User: The target is the energy transducer TonB from Geothrix.

Target sequence: MFNSPVQTPPALSTRIGAKALILVTIISSVNCAPQANKPLIEEPSKMTATINRPSILSFTPIPDIHRKEGAPKITGYAVIKLIVDSDGNPTELKPISGNPELQPYAMEWIKKVKFHPAKIITSTHPEGIMLGAYVHMKITWGKESNNFDIL

Starting binder: NPDDEDGLPYKKGILKIQLDDGSYFYIYLYSPRWKSSIVKELKEYGFDEEAIERIIKVIEELIQQ

Here is the predicted structure of the unmutated complex.
């Protein structure tokens, strides 16, 4: 009744790292004389699209935080999820993990960050089309210094 | 599959999506489920539904040139 998915489409959503290409080359040489009418995999199309995630345009220093005058700085981290919209503005900030006392300060600081928005680049849009995208940022207050990472 | 007479998108074969972390994935345009596959990948990459819809429309333009 149904075609069994005997030729399940190749892993349509499988993400391939750059290093995985070596294994494909070895398999290709083994199949030097396959049957002509049944290629499961055609040679890759020449169509390519490039997708860039949001990146940092500029940022201000992350201030030290003290619970009260004379107290040692608060240390720890906060992970914040946000949307960088197509104009590069941080929106919809949500705390995800880390020190709850630091989470509001992390969100306050992120609102001052300027981003390059995500974009998709194709031959029909070589300038790129700007997109909204989620970002996770980890803001760390260390004993000696403060830093951040896009996760 | 001889779909050249119909001009359907899947006769163009495969679209490579190059990501900025050096990884990539393929979209097999001959599959009737290529849009749902790209939705899955792009959500995991961090795009919202509106962005994914725009990406799909850009891909449809690319296919038809």
């Amino acid at each position: 009744m149904f075609n069994s998915p005997v030729q399940t489409p190749p892993a349509l959503s499988t993400r391939i790292g750059a290093k995985a290409l070596i294994l494909v080359t070895i398999i290709s040489s083994v199949n030097c004389a396959p049957q002509a009418n049944k290629p499961l995999i055609e040679e890759p199309s020449k169509m390519t699209a490039t997708i860039n995630r949001p990146s940092i345009l500029s940022f201000t220093p992350i201030p030290d935080i003290h619970r009260k005058e004379g107290a040692p700085k608060i240390t720890g981290y906060a992970v914040i999820k946000l949307i960088v919209d197509s104009d590069g503005n941080p929106t919809e900030l949500k705390p995800i993990s880390g020190n709850p006392e630091l989470q509001p300060y992390a969100m306050e600081w992120i609102k001052k960050v300027k981003f390059h928005p995500a974009k998709i680049i194709t031959s029909t849009h070589p300038e790129g089309i700007m997109l909204g995208a989620y970002v996770h940022m980890k803001i760390t207050w260390g004993k000696e210094s403060n830093n951040f990472d896009i996760l | 599959n001889p779909d050249d007479e119909d001009g359907l998108p899947y006769k163009k074969g495969i679209l490579k999506i190059q990501l900025d972390d050096g990884s990539y994935f393929y979209i097999y345009l001959y599959s009737p489920r290529w849009k749902s596959s790209i939705v899955k990948e792009l959500k995991e990459y961090g795009f919202d539904e509106e962005a994914i819809e725009r990406i799909i429309k850009v891909i449809e333009e690319l296919i038809q040139q």

Reply: All structures and outcomes here are computed predictions, with no experimental check.

User: The first step is Ile14Ser/Tyr24Leu/Leu62His in the binder. What happens?

Reply: It is a large predicted loss, so the starting binder remains the working design. Ile14, in the first strand, rests against target Pro44, whereas serine only grazes nearby residues. Leu24, in the second strand, loses tyrosine's backbone hydrogen bonding with target Ile16. His62, in the second helix, keeps target Met47 but loses Thr122. Weaker nonpolar packing may be responsible, though no substitution can be singled out.

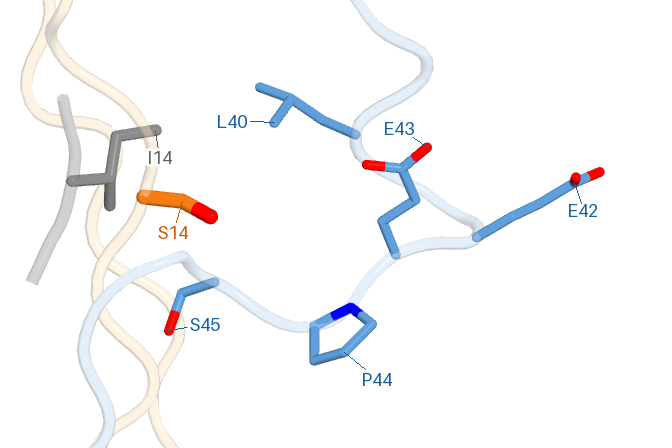
Ile14Ser near target Pro44 and Ser45, with the old side chain gray, the new one orange and target residues blue. Here and below, any dashes link polar atoms that lie close in one sampled model; the discussion ignores those that don't recur across predictions.

User: What about Ile17Arg/Glu41Trp/Leu62Asn?

Reply: This is computed to be strongly unfavorable and is dropped. No reliable binding arrangement emerges, so the new contacts are unknown. Originally, Ile17 touches target Ile51, Glu41 in the first helix forms a salt bridge with target Arg15, and Leu62 meets target Met47. Putting charged or polar groups at two hydrophobic contacts is a plausible cause.

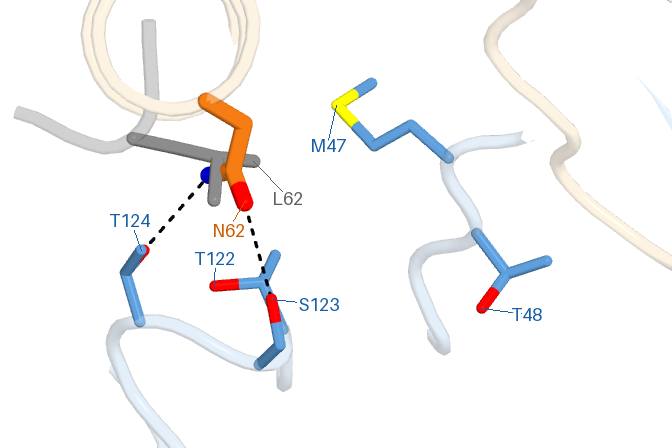
Leu62Asn with target Met47, Thr122 and Ser123.

User: How does Leu19Pro/Glu41Gln fare?

Reply: Predicted binding is unchanged, and the working design stays. The binder repositions, with Pro19 brushing target Ile51 where leucine lay against target Arg15. Neutral Gln41 loses the salt bridge to that arginine and its contact with target Ser13, suggesting that these contacts are dispensable.

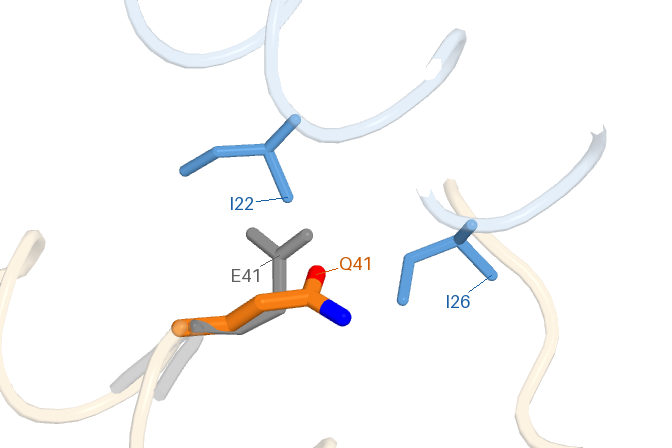
Glu41Gln with target Ile22 and Ile26, the old binder overlaid on the new pose.

User: And Tyr30Glu/Phe47Tyr?

Reply: The pair is computed to be neutral and is not kept. Loop position 30 has no lasting target contact either way. Phe47, in the loop between the helices, sits among target Ile51, Ala118, Leu131 and Ala133. Tyrosine loses Leu131 but hydrogen bonds to the backbone of target Asn52, perhaps an even trade.

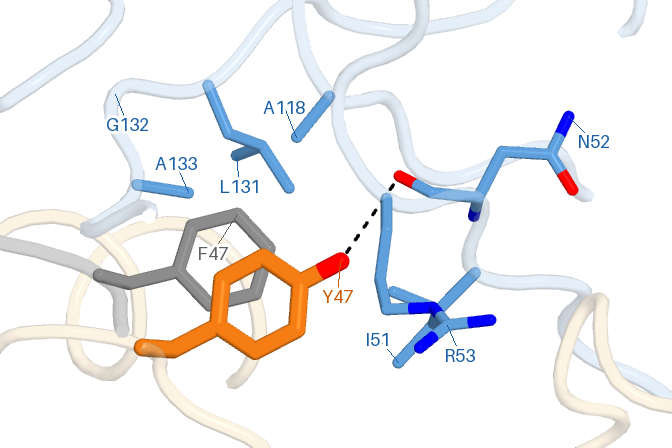
Phe47Tyr among target Ile51, Asn52, Ala118, Leu131 and Ala133.

User: What does Leu15His/Gly22Leu do?

Reply: Predicted binding is reduced, so both are discarded. Leu15 lies against target Met47 and Thr48, while histidine meets Lys46 and Met47. Leu22, in the second strand, only skims target Ile16. The binder moves and its Lys16 loses backbone pairing with target Met47, so a disturbed strand pairing may explain the result.

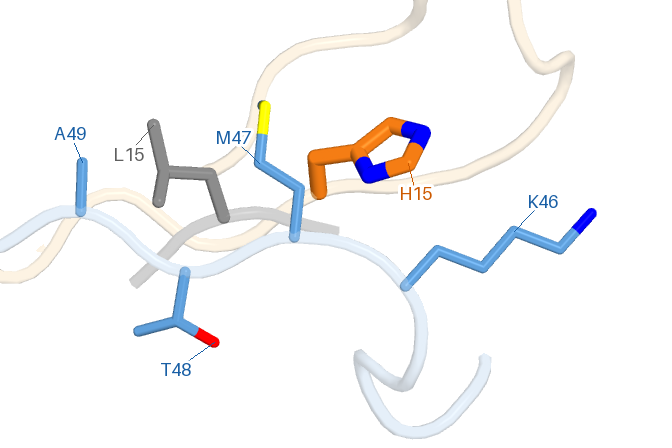
Leu15His beside target Lys46, Met47 and Thr48.

User: What comes of Gln18Glu/Tyr24Phe?

Reply: This is a predicted gain and becomes the working design. Glu18 preserves the first strand's backbone hydrogen bonds to target Ala49 and Ile51 and adds contact with Thr48. Phe24 gives up tyrosine's hold on target Ile16, and binder Leu19 switches from target Arg15 to Ile51. Closer engagement of the target strand may help, but the credit cannot be divided.

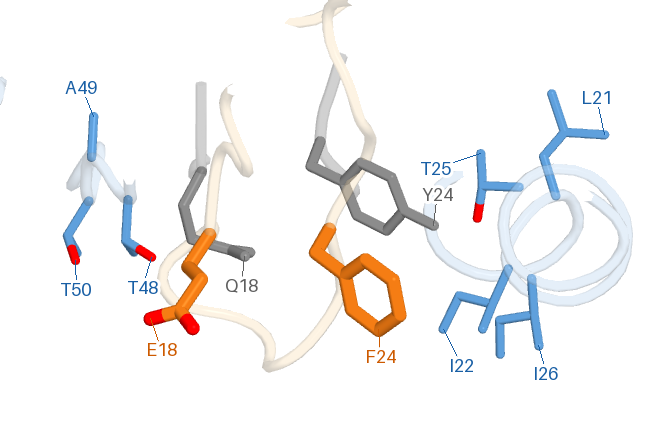
Gln18Glu/Tyr24Phe with target Ile22, Thr25, Thr48, Ala49 and Thr50.

User: From there, what about Leu19Thr/Phe47Tyr?

Reply: The combination is computed to be unfavorable and is left behind. The smaller Thr19 hardly reaches target Ile51. Tyr47 loses target Ala118, this time without a hydrogen bond to Asn52, and the shifted binder loses backbone pairing between its Ile14 and target Met47. Tyr47 and Pro19 each appeared in a neutral step, so the cost may depend on context.

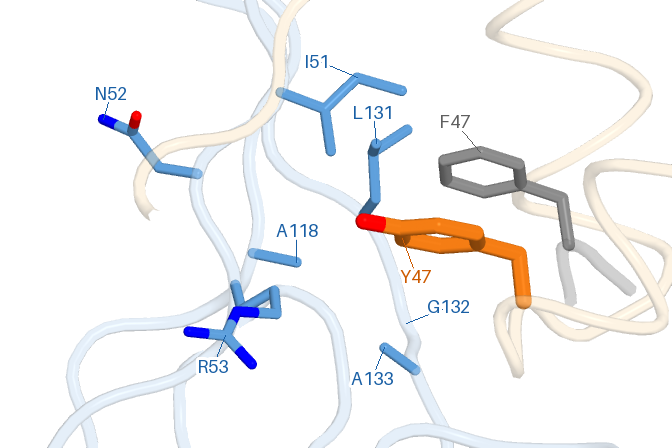
Phe47Tyr with target Ile51, Ala118, Leu131 and Ala133.

User: How about Leu19Met/Tyr26Asn?

Reply: Predicted binding is improved, and both are carried forward. As the binder resettles, Met19 keeps target Ile51 and also reaches Arg53. Its long, flexible side chain may suit both the isoleucine and the arginine's hydrocarbon stem. Neither residue at second-strand position 26 holds the target here, though an indirect contribution is possible.

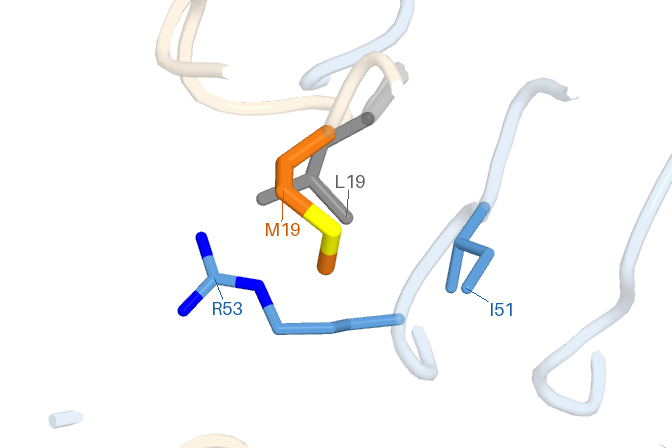
Leu19Met beside target Ile51 and Arg53.

User: What is the effect of Ile14Val/Arg54Lys?

Reply: There is no predicted change, so the working design stands. Val14 loses target Pro44 but keeps the backbone bond to Met47. In the second helix, Lys54 loses target Ile129 while retaining Leu131 and the hydrogen bond to the Met130 backbone. These conservative substitutions seem to preserve what matters, despite some binder movement.

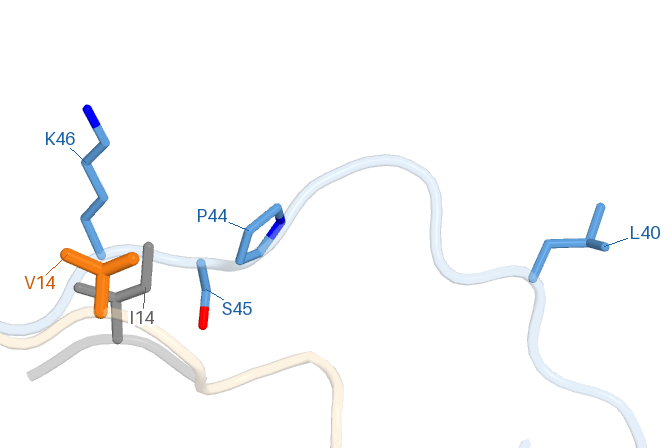
Ile14Val near target Pro44, Ser45 and Lys46.

User: And Tyr10Gly/Ile38Leu/Asp48Pro?

Reply: These are computed to be favorable and join the working design. Asp48, in the loop between the helices, only grazes target Gly132, whereas proline nestles against Gly132, Ala133 and Tyr134. Its rigid, nonpolar ring may fit that surface and steady the loop. Proline is not tested alone, however: Gly10 in an earlier loop now brushes target Ser45, and Leu38 in the first helix remains off the interface. The binder also shifts, and its Phe47 loses target Leu131.

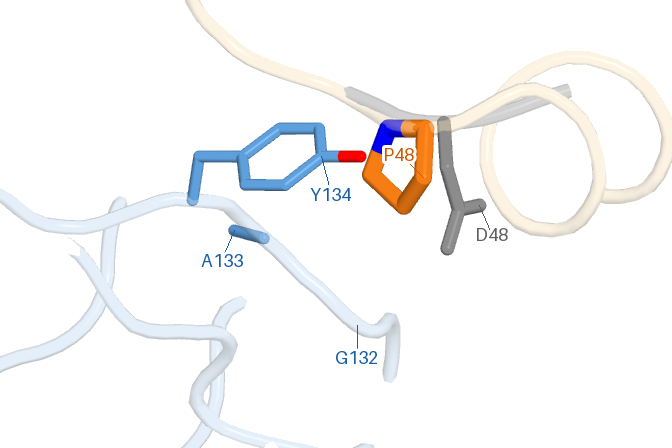
Asp48Pro with target Gly132, Ala133 and Tyr134, the old binder overlaid on the new pose.

User: What happens with Asp20Pro/Leu62Glu?

Reply: Predicted binding is sharply reduced, and neither is kept. Asp20, just past the first strand, pairs with the target Ile51 backbone and forms a hydrogen bond and salt bridge with Arg53. Proline lacks both a backbone NH and a charge, and touches only target Asn52. Binder Asp21 also loses its bridge to Arg53. Glu62 gains hydrogen bonds to target Thr122, Ser123 and Thr124, but these apparently fail to compensate, and its charge may sit poorly beside target Met47.

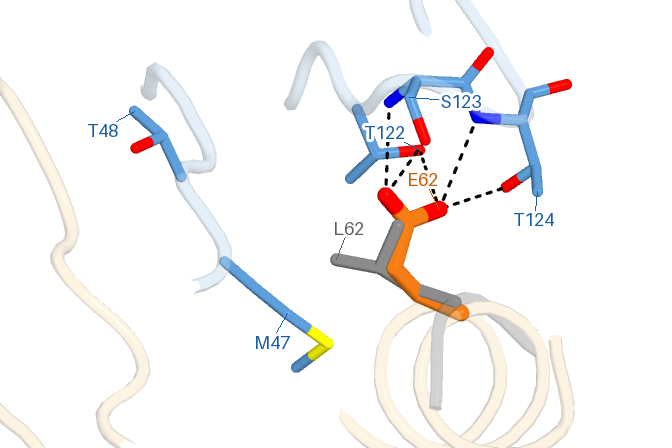
Leu62Glu with target Met47, Thr122, Ser123 and Thr124.

User: How does Ala51Arg/Arg54Leu turn out?

Reply: It is a large predicted loss and is set aside. In the second helix, compact Ala51 touches target Leu131, while arginine meets Gly132 instead. Leu54 keeps target Ile129 and Leu131 but cannot hydrogen bond to the Met130 backbone as arginine and lysine do. Binder Ile55 also loses target Ile120. Crowding, the missing bond or both may unseat the helix.

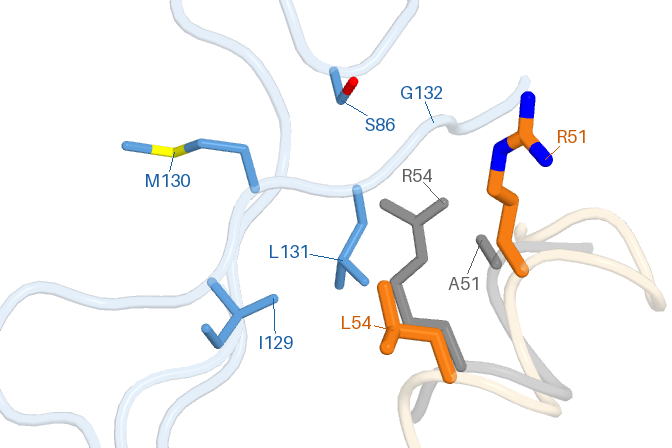
Ala51Arg/Arg54Leu beside target Ile129, Met130, Leu131 and Gly132.

User: What about Ile14Val/Ile17Val?

Reply: Predicted binding is unchanged, as is the working design. Val14 keeps its backbone bond to target Met47 and picks up Pro44, while Val17 still reaches target Ile51. Both amino acids are branched, hydrophobic and well suited to strands, which probably explains the tolerance.

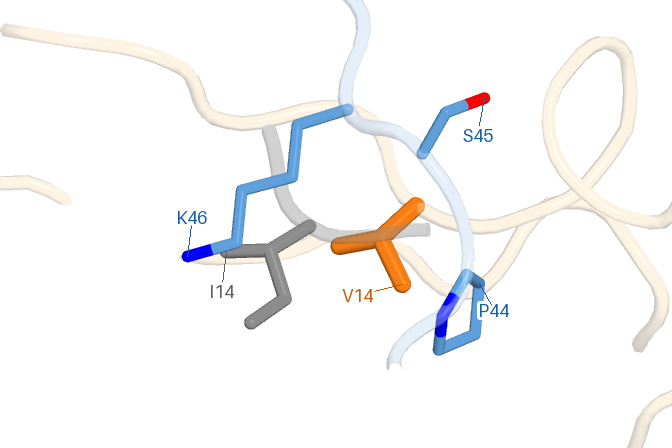
Ile14Val with target Pro44, Ser45 and Lys46.

User: And Gly22Met/Ile55Tyr?

Reply: The pair is computed to be highly unfavorable and is dropped. Met22 makes only a glancing contact with target Ala18. Tyr55, in the second helix, adds target Ile51 to isoleucine's partners, Ile120 and Leu131. But the binder moves, its Phe47 losing target Ala118 and its Ala51 losing target Leu131. The ring may be too bulky, although both steps replacing Gly22 are predicted losses, so that glycine may matter too.

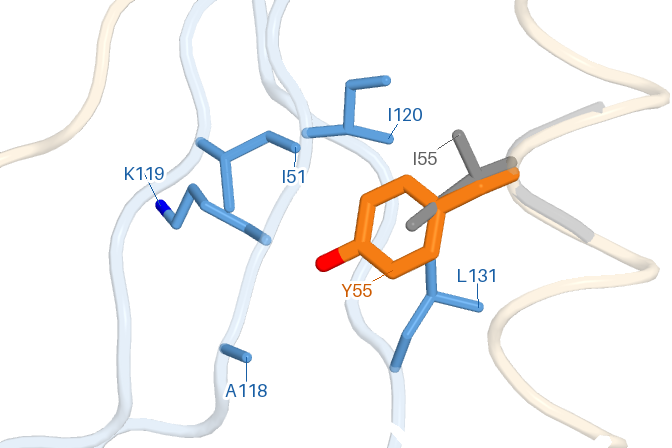
Ile55Tyr with target Ile51, Ile120 and Leu131, the old binder overlaid on the new pose.

User: What does Tyr28Asn/Arg54Lys give?

Reply: It is computed to be neutral and is not adopted. Second-strand position 28 has no persistent target contact before or after. Lys54 again loses target Ile129 but keeps Leu131 and the bond to the Met130 backbone, suggesting that either long, basic side chain serves.

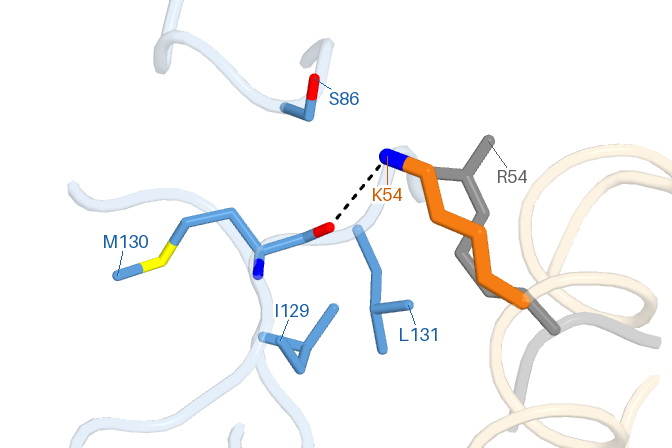
Arg54Lys beside target Ile129, Met130 and Leu131.

User: How does Asp20Glu/Ala51Asn/Val58Ile compare?

Reply: This is a predicted loss, so the working design holds. Glu20 keeps the hydrogen bonds, but in the shifted complex neither it nor binder Asp21 forms a salt bridge with target Arg53. Asn51 adds a bond to the target Gly132 backbone, while Ile58 in the second helix keeps target Ile120 and Ile129 but loses His125. All three side chains grow, which may spoil a close fit.

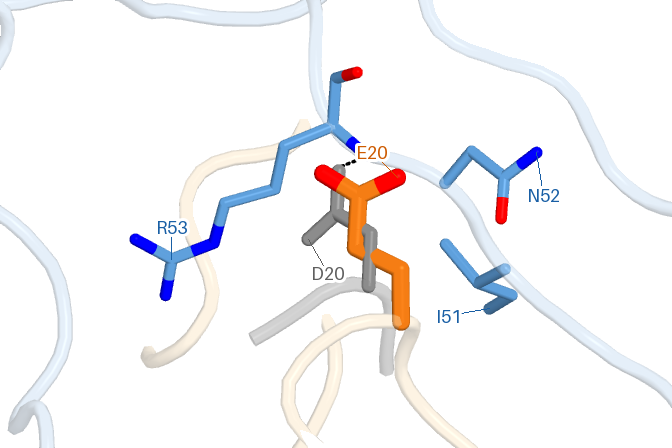
Asp20Glu with target Ile51, Asn52 and Arg53.

User: What about Glu18Ile/Ile63Met?

Reply: Predicted binding is about the same, and neither is retained. Ile18 loses target Thr48 yet keeps backbone pairing with Ala49 and Ile51. Met63, late in the second helix, gives up a faint contact with target Met47. Position 18 therefore seems to contribute mainly through its backbone.

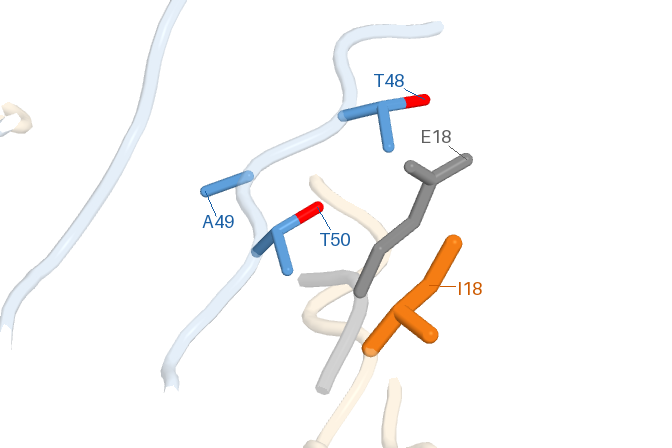
Glu18Ile beside target Thr48, Ala49 and Thr50.

User: And Leu42Lys/Glu44Asp/Leu62Met?

Reply: These are computed to be unfavorable and are discarded. In the first helix, Lys42 loses leucine's light touch on target Ile51, and position 44 stays out of contact. Met62 meets target Met47 and Thr122 just as leucine does. These local changes explain little, but binder Asp20 and Asp21 both lose their salt bridges to target Arg53, a possible indirect cost.

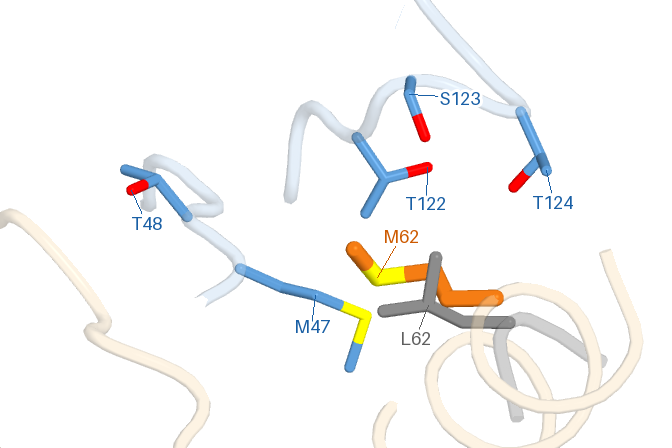
Leu62Met with target Met47 and Thr122.

User: Which design is best overall?

Reply: The working design carrying Tyr10Gly/Gln18Glu/Leu19Met/Tyr24Phe/Tyr26Asn/Ile38Leu/Asp48Pro is a large predicted gain over the start, with a confidently modelled interface.

Final binder: NPDDEDGLPGKKGILKIEMDDGSFFNIYLYSPRWKSSLVKELKEYGFPEEAIERIIKVIEELIQQ

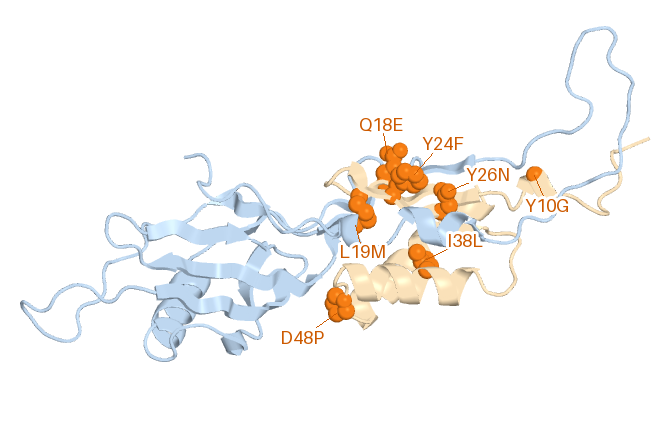
The final complex, with the target pale blue, the binder pale orange and side chains that differ from the start as orange spheres.

User: What does this target want from a binder?

Reply: The predictions favor a strand that pairs with target Met47, Ala49 and Ile51 through the backbone of binder positions 14, 16, 18 and 20. Along it, they favor isoleucine or valine at 14 and 17, leucine at 15, and methionine at 19, with Asp20 and Asp21 engaging target Arg53.

Between the helices, they favor Gly46 pairing with target Tyr134, an aromatic ring at 47 against target Ile51, Ala118 and Ala133, and proline at 48. The second helix covers target Ile120, Ile129 and Leu131 with small Ala51, aliphatic Ile55 and Val58, and arginine or lysine at 54 bonding to the target Met130 backbone. Leu62 meets target Met47, while Glu61 and Gln65 hydrogen bond to target His125 and Ser123.

Because the substitutions come in groups, the cautions are inferences. The predictions argue against proline at 20, replacing Gly22, extra bulk at 51 or 55, losing the hydrogen bond donor at 54, and polar residues at 15, 17 or 62. Above all, they favor preserving the strand pairing, the Arg53 salt bridges and the helix's snug hydrophobic fit.